The binder covered a patch on a HIT domain-containing protein from Methanomicrobiales: the charged end of a helix, an aspartate on a nearby strand, and loops bearing proline, tyrosine and valine side chains. The structures were predictions, and every change in binding came from a computational model's assessment of them, with nothing measured.

Target sequence: MLLANDLAYARFDLYPVSPGHLLLIPFRHVASFFEATEAEQAALLSLVHDARRLLDERYAPDGYNIGVNIGAAAGQSVMHLHVHVIPRYVGDMEDPKGGVRGVIPGRRGY

Starting binder, a 94-residue minibinder: HLSMEEIRARKIKEALQRAKEWAERLLERVRSFMEENGVDSPAEKKIEKALEKTIEKIEKVLEGGDSVEKLLKKLIKIREKLWGLSEELEEEEA

Folding the sequences together gives this model.
Amino acid sequence: MLLANDLAYARFDLYPVSPGHLLLIPFRHVASFFEATEAEQAALLSLVHDARRLLDERYAPDGYNIGVNIGAAAGQSVMHLHVHVIPRYVGDMEDPKGGVRGVIPGRRGY
Amino acid sequence: HLSMEEIRARKIKEALQRAKEWAERLLERVRSFMEENGVDSPAEKKIEKALEKTIEKIEKVLEGGDSVEKLLKKLIKIREKLWGLSEELEEEEA
Repeated sequence: MLLANDLAYARFDLYPVSPGHLLLIPFRHVASFFEATEAEQAALLSLVHDARRLLDERYAPDGYNIGVNIGAAAGQSVMHLHVHVIPRYVGDMEDPKGGVRGVIPGRRGY
Repeated sequence: HLSMEEIRARKIKEALQRAKEWAERLLERVRSFMEENGVDSPAEKKIEKALEKTIEKIEKVLEGGDSVEKLLKKLIKIREKLWGLSEELEEEEA
């Protein structure tokens, strides 16, 4: 297990979008961030900070996108909560402006 | 007022500077590991030398007059090299 605390753990995504792409997952089977307990949400947030430190050391990213997919309409395909921590690197795409707005590709720009 | 090309070049050079600083931290890390363990491992010496060469390459690229396109290509290759070396060092420390 790469990183863990009392209520959550991290592992590398099997299909990473970038080097170092981590998934943060509660031990309890819960599908939605909104169904996680307050303690579980706090544990996930704490684990985000641990993930950032590990990724800074191993990959030295230039930035991060952090997010969750909740529900099929948002692209959730595995019904066990995953918090994505996606390292970003200068040059990994032509125009990264918009960041997470790109979940709907034609609406990314502003 | 900076042109779009000047802005792109500056961002790439800033990323190269961060890569150099990271490579310097990896170099310090491998040297400390070898010193603390008293082991003159061929694998660790190879990592040390590759990091030194990579740092020198970054310094030359930062001082050169490469086009934005060449700078980006070199940044990508340097980063891939450093990721490989970081992984190798992690394996040696494990």

The binder met the target with its first and third helices. Each mutant was built on the template, the best design up to that point, and compared with it.

## Mutant 1: positions 12, 18 and 90

Ile12Arg/Arg18Val/Glu90Gly changed three binder residues. Ile12 had grazed target Val90, Arg18 had formed a salt bridge with target Asp62, and Glu90 had rested against target Arg58. Under these changes, the predicted interface became far weaker, and the template stayed. No reliable pose emerged. Valine cannot pair with a carboxylate, so losing the Asp62 bridge was a plausible cause, though it was not isolated.

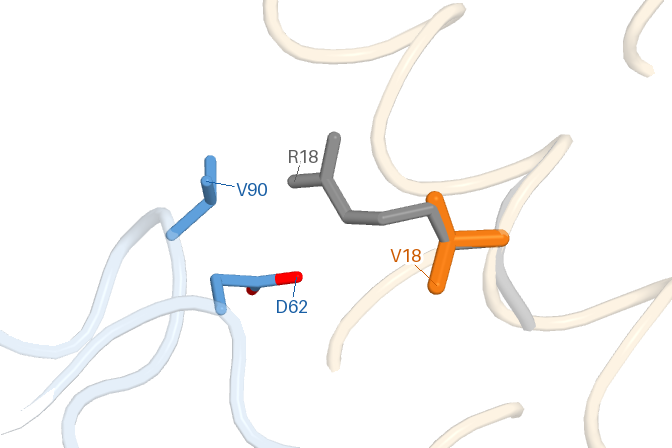
Arg18Val laid onto the earlier design's pose near target Asp62 and Val90, with the old side chain gray, the new one orange and target residues blue. Here and below, any dashes link polar atoms that lie close in one sampled model; the description keeps to bonds found in a majority of the models.

## Mutant 2: position 83

Trp83Ile replaced a third-helix residue that lay against target Pro19, Tyr59 and Tyr89 and hydrogen-bonded to the Tyr59 backbone. In its presence, predicted binding appeared essentially unaffected, and the template stayed. Isoleucine kept only the packing with Pro19 and Tyr59, while binder Glu87 gained a hydrogen bond to Tyr59. A smaller hydrophobic group apparently sufficed, perhaps helped by that new bond.

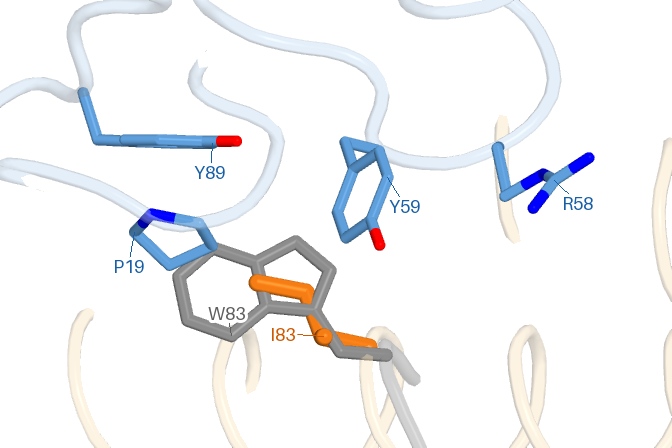
Trp83Ile with target Pro19, Arg58, Tyr59 and Tyr89.

## Mutant 3: position 11

Lys11Ser shortened a first-helix residue that only brushed target Val90. The variant was predicted to perform on par with the template and was not kept. Serine brushed Val90 too, and binder Glu90 lost its contact with target Arg58. Neither that contact nor the lysine seemed to contribute much.

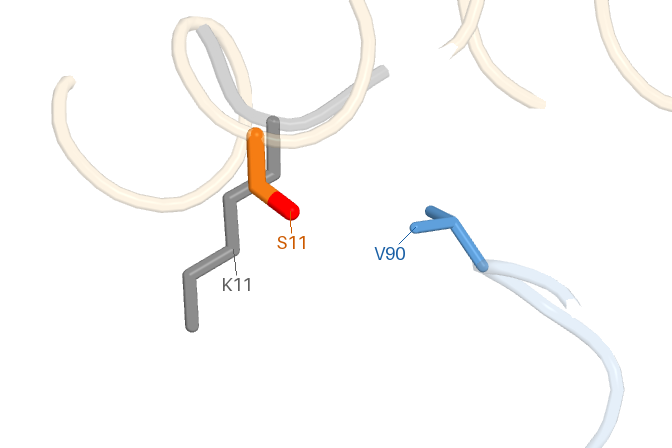
Lys11Ser beside target Val90.

## Mutant 4: position 15

Ala15Ile enlarged a first-helix residue that sat directly against target Val90. By the model's reckoning, this was a weaker binder, and it was dropped. It could not be placed on the target with confidence. Alanine probably let the helix approach Val90 closely, leaving no room for a branched side chain.

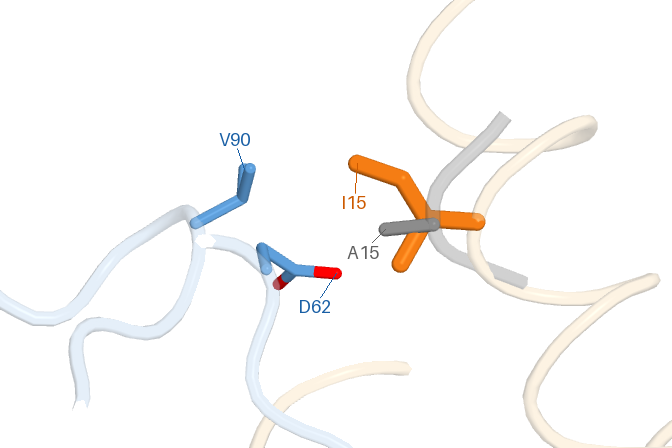
Ala15Ile with target Asp62 and Val90.

## Mutant 5: positions 15, 79 and 86

Ala15Val/Arg79Thr/Ser86Thr altered the same alanine and two third-helix residues. Arg79 had bridged to target Asp62, lain against Tyr89 and hydrogen-bonded to the Val90 backbone, while Ser86 had bonded to the target's Arg58 backbone. This binder was predicted to bind far more weakly and was discarded. Its pose was uncertain. Crowding at 15 and the loss of arginine's reach and charge were both plausible causes, and the effect of Thr86 could not be separated.

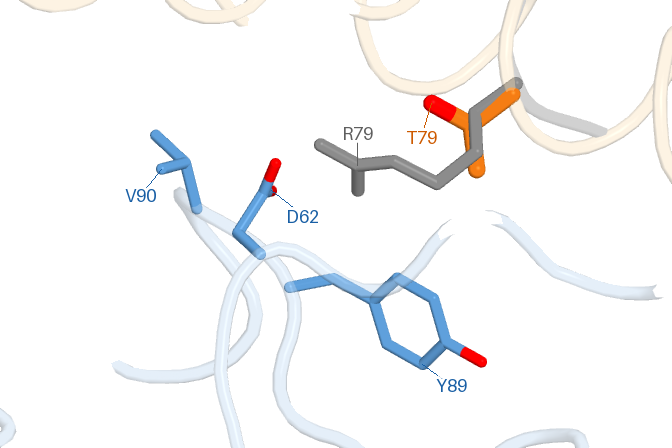
Arg79Thr laid onto the earlier design's pose, with target Asp62, Tyr89 and Val90.

## Mutant 6: positions 22, 29 and 83

In Trp22His/Arg29Lys/Trp83Phe, the outgoing Trp22 had hydrogen-bonded to the target's Glu57 backbone and covered Arg58, Tyr59 and Ala60. Arg29 had paired with target Glu57, and Trp83 had occupied the Pro19, Tyr59 and Tyr89 patch. Under these changes, the modelled interface became stronger, and the mutant became the template.

His22 bonded to the backbones of both Glu57 and Arg58 while staying against Tyr59 and Ala60. Lys29 kept the salt bridge, Phe83 kept the packing without tryptophan's hydrogen bond, and binder Glu87 gained a bond to target Tyr59. A compact polar ring may suit the exposed carbonyls at a helix end, but no single change could be credited.

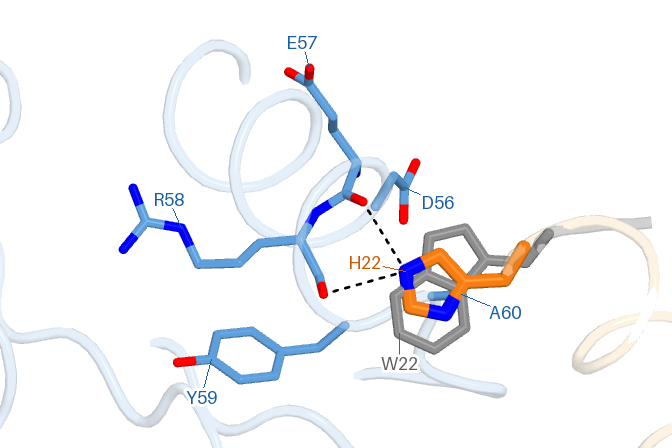
Trp22His with target Asp56, Glu57, Arg58, Tyr59 and Ala60.

## Mutant 7: position 87

Glu87Asp shortened the third-helix residue now hydrogen-bonded to target Tyr59. With this change, predicted binding appeared enhanced, and it was carried forward. Aspartate kept the bond and added a salt bridge with target Arg58. The shorter side chain probably held its carboxylate where it could serve both partners.

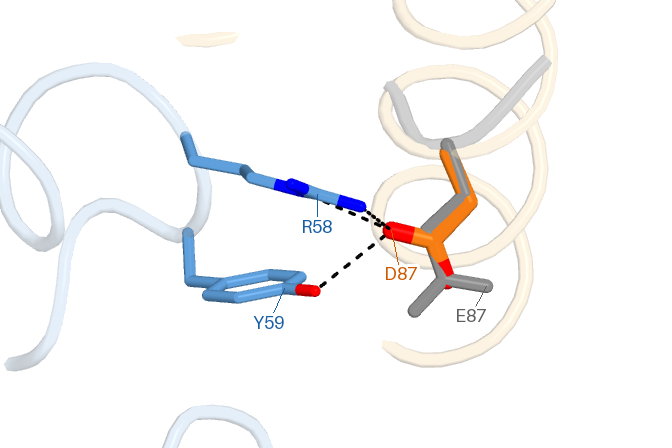
Glu87Asp with target Arg58 and Tyr59.

## Mutant 8: position 11

Lys11Glu reversed the charge of a residue that had no steady target contact in this template. In the model, the variant performed better against the target and became the template. Glu11 only grazed target Val90, while binder Arg79 moved its backbone hydrogen bond from target Val90 to Ala60. These contacts did not clearly explain the gain. Since serine had been neutral, albeit in an earlier template, the negative charge may have helped indirectly.

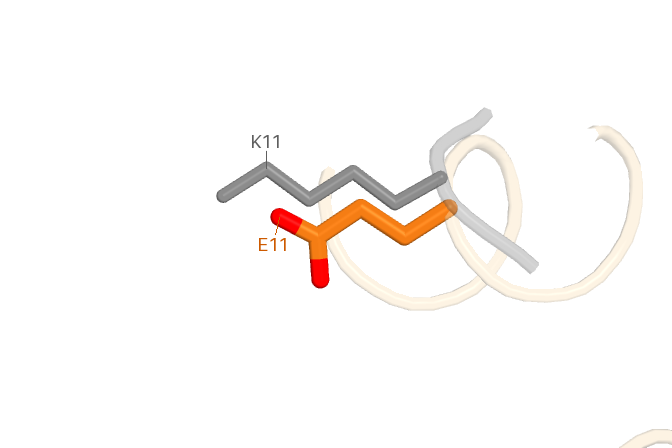
Lys11Glu, with no target residue close enough to be drawn.

## Mutant 9: position 35

Glu35Lys reversed a first-helix charge that made no lasting contact with the target. By the model's reckoning, it was about as good a binder as the template, which stayed. Lysine found no partner either, as might be expected away from the interface. Binder Asp87 lost its packing against target Tyr59 at no evident cost.

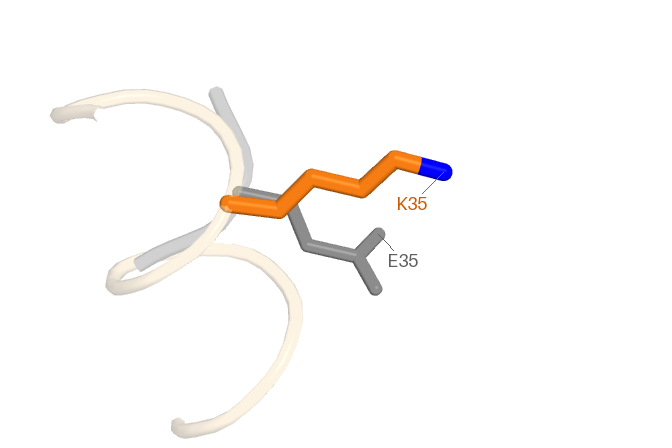
Glu35Lys, with no target residue near enough to show.

## Mutant 10: positions 22, 29 and 79

His22Trp/Lys29Arg/Arg79Leu restored two starting residues and replaced an arginine. His22 had bonded to the target's Arg58 backbone and touched Tyr59 and Ala60, Lys29 had only skimmed Glu57, and Arg79 had engaged Ala60, Asp62 and Tyr89. This binder was expected to bind far more weakly and was set aside. No dependable pose was found. Because Trp22 and Arg29 had been compatible with the starting interface, suspicion fell on Leu79, which can form neither a salt bridge nor a side-chain hydrogen bond.

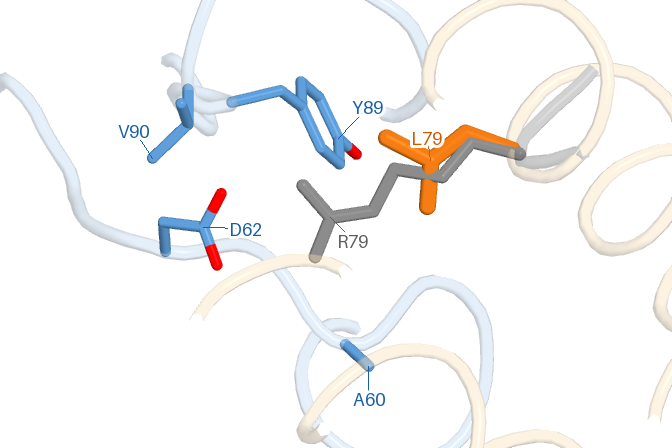
Arg79Leu laid onto the earlier design's pose, with target Ala60, Asp62, Tyr89 and Val90.

## Mutant 11: positions 15, 22 and 79

Ala15His/His22Val/Arg79Leu replaced the alanine against target Val90, the histidine over target Arg58 to Ala60, and the arginine paired with target Asp62. Under these changes, the computed interface became far weaker, and the template stayed. The binding position was again unresolved. Added bulk at 15 and lost polar bonds at 22 and 79 could each have contributed.

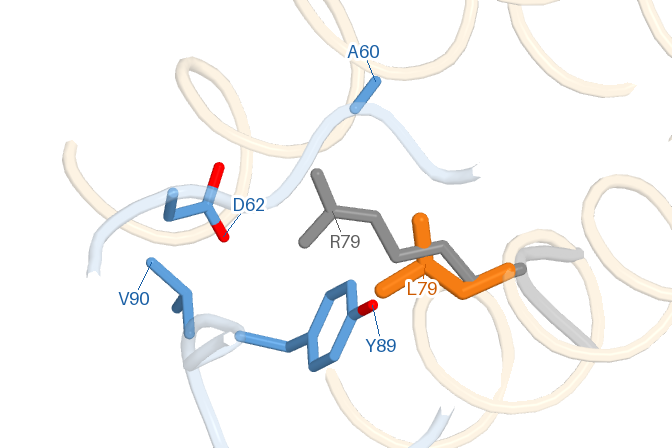
Arg79Leu from this mutant, overlaid on the earlier design's pose beside target Ala60, Asp62, Tyr89 and Val90.

## Mutant 12: positions 18, 72 and 87

In Arg18Lys/Leu72Phe/Asp87Asn, Arg18 had paired with target Asp62, Leu72 on the third helix had brushed target Val90 and Gly91, and Asp87 had engaged target Arg58 and Tyr59. In the presence of these changes, predicted binding appeared greatly diminished, and none was kept.

Lys18 retained the bridge and Phe72 settled against Gly91, while Asn87 offered only hydrogen bonds to Arg58 and Tyr59. Binder Leu75 lost contact with target Val90, and binder Arg79 switched its backbone bond from Ala60 back to Val90. The missing charge at 87 and displacement by the larger Phe72 were possible causes, though lysine was not cleared.

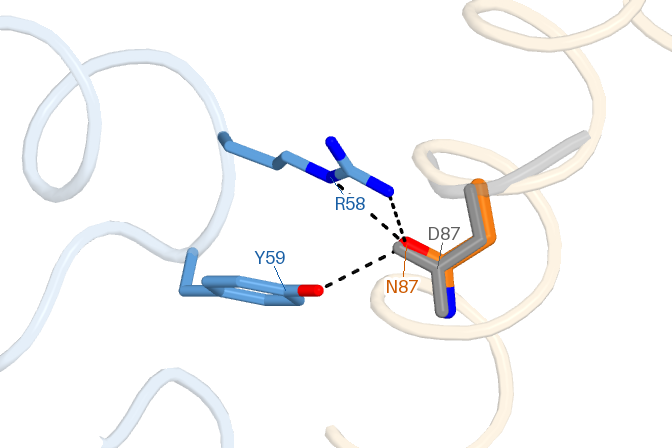
Asp87Asn with target Arg58 and Tyr59.

## Mutant 13: position 12

Ile12Val trimmed a first-helix residue in marginal contact with target Val90. Its predicted performance was on par with the template, which stayed. Valine made the same glancing contact, suggesting that the extra carbon had added little.

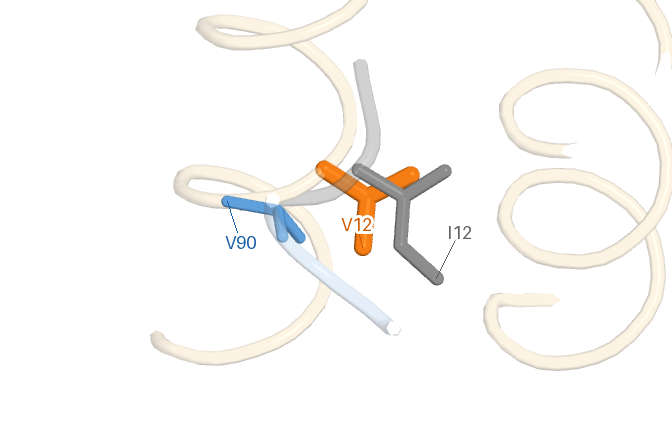
Ile12Val beside target Val90.

## Mutant 14: positions 14, 88 and 90

Glu14Gly/Glu88Arg/Glu90Ala removed three binder glutamates, of which only Glu90 had a steady target contact, against Arg58. By the model's reckoning, this was a stronger binder, and it became the template. Gly14 and Arg88 made no steady contacts, and Ala90 scarcely reached Arg58. The contacts did not explain the improvement, nor could it be assigned to one change.

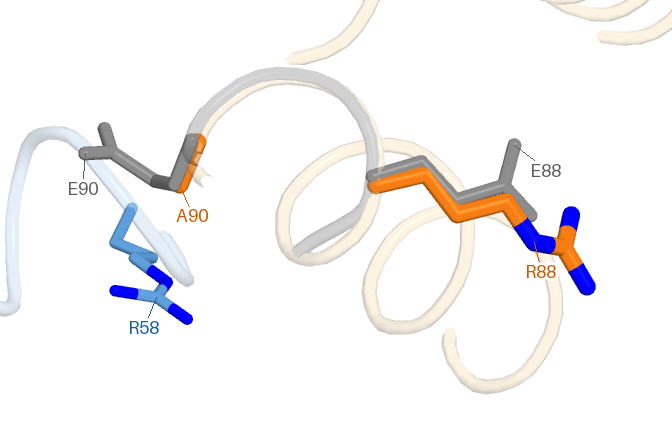
Glu90Ala and Glu88Arg with target Arg58.

## Mutant 15: position 18

Arg18Gln neutralized the first-helix residue salt-bridged to target Asp62. This binder was predicted to bind more weakly than the template and was not kept. Glutamine made only faint contact with Asp62. As a lone change, it gave the clearest evidence that arginine's charge and reach mattered here.

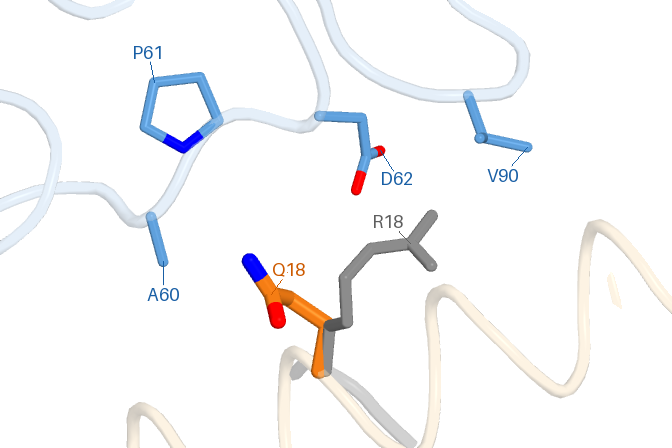
Arg18Gln with target Ala60, Pro61, Asp62 and Val90.

## Mutant 16: position 44

Glu44Met changed a second-helix residue with no steady target contact. Under this change, the predicted interface became neither stronger nor weaker, and the template stayed. Methionine made no steady contact either, probably because this helix lay outside the binding face.

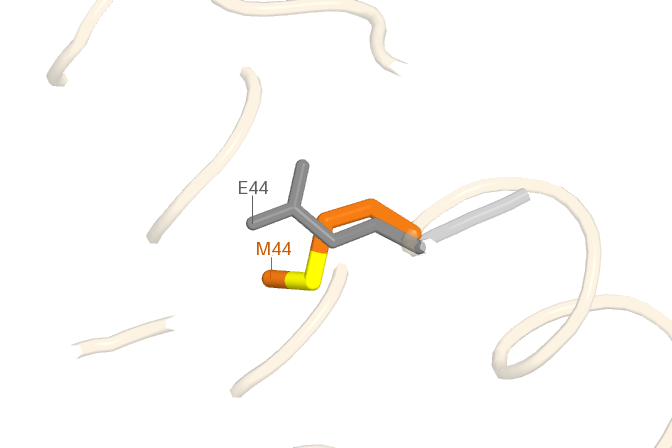
Glu44Met, with no target residue within drawing range.

## What this target wants

The best design was mutant 14, which carried Lys11Glu/Glu14Gly/Trp22His/Arg29Lys/Trp83Phe/Glu87Asp/Glu88Arg/Glu90Ala. It was predicted to bind far better than the starting binder, with a confidently modelled interface.

Final sequence: HLSMEEIRAREIKGALQRAKEHAERLLEKVRSFMEENGVDSPAEKKIEKALEKTIEKIEKVLEGGDSVEKLLKKLIKIREKLFGLSDRLAEEEA

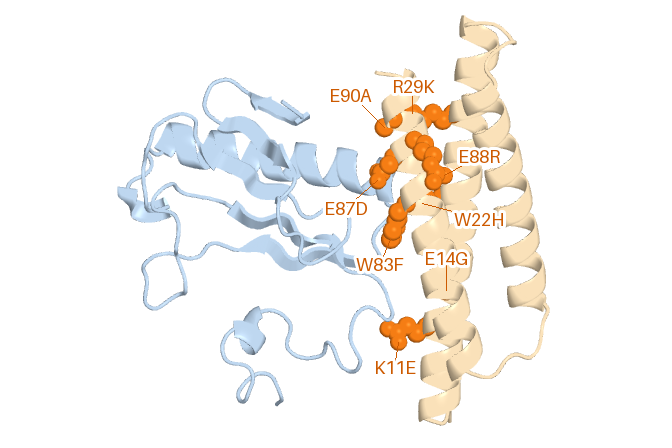
The whole final complex, with the target pale blue, the binder pale orange and side chains that differ from the start as orange spheres.

The predictions favored arginines at binder positions 18 and 79, both paired with target Asp62, although 79 was only ever changed alongside other positions. Against target Val90, they favored a small alanine at 15, with Leu75 and Glu11 also in contact. Position 83 suited a hydrophobic side chain against target Pro19, Tyr59 and Tyr89, and did not require tryptophan.

Around the target's helix end, the favored set was His22 and Ser86 bonding to the backbone, Lys29 pairing with Glu57, and a short acid, Asp87, engaging Arg58 and Tyr59. The predictions argued against adding bulk at 15 or removing the positive charge at 18 and, less directly, against replacing Arg79 or neutralizing Asp87.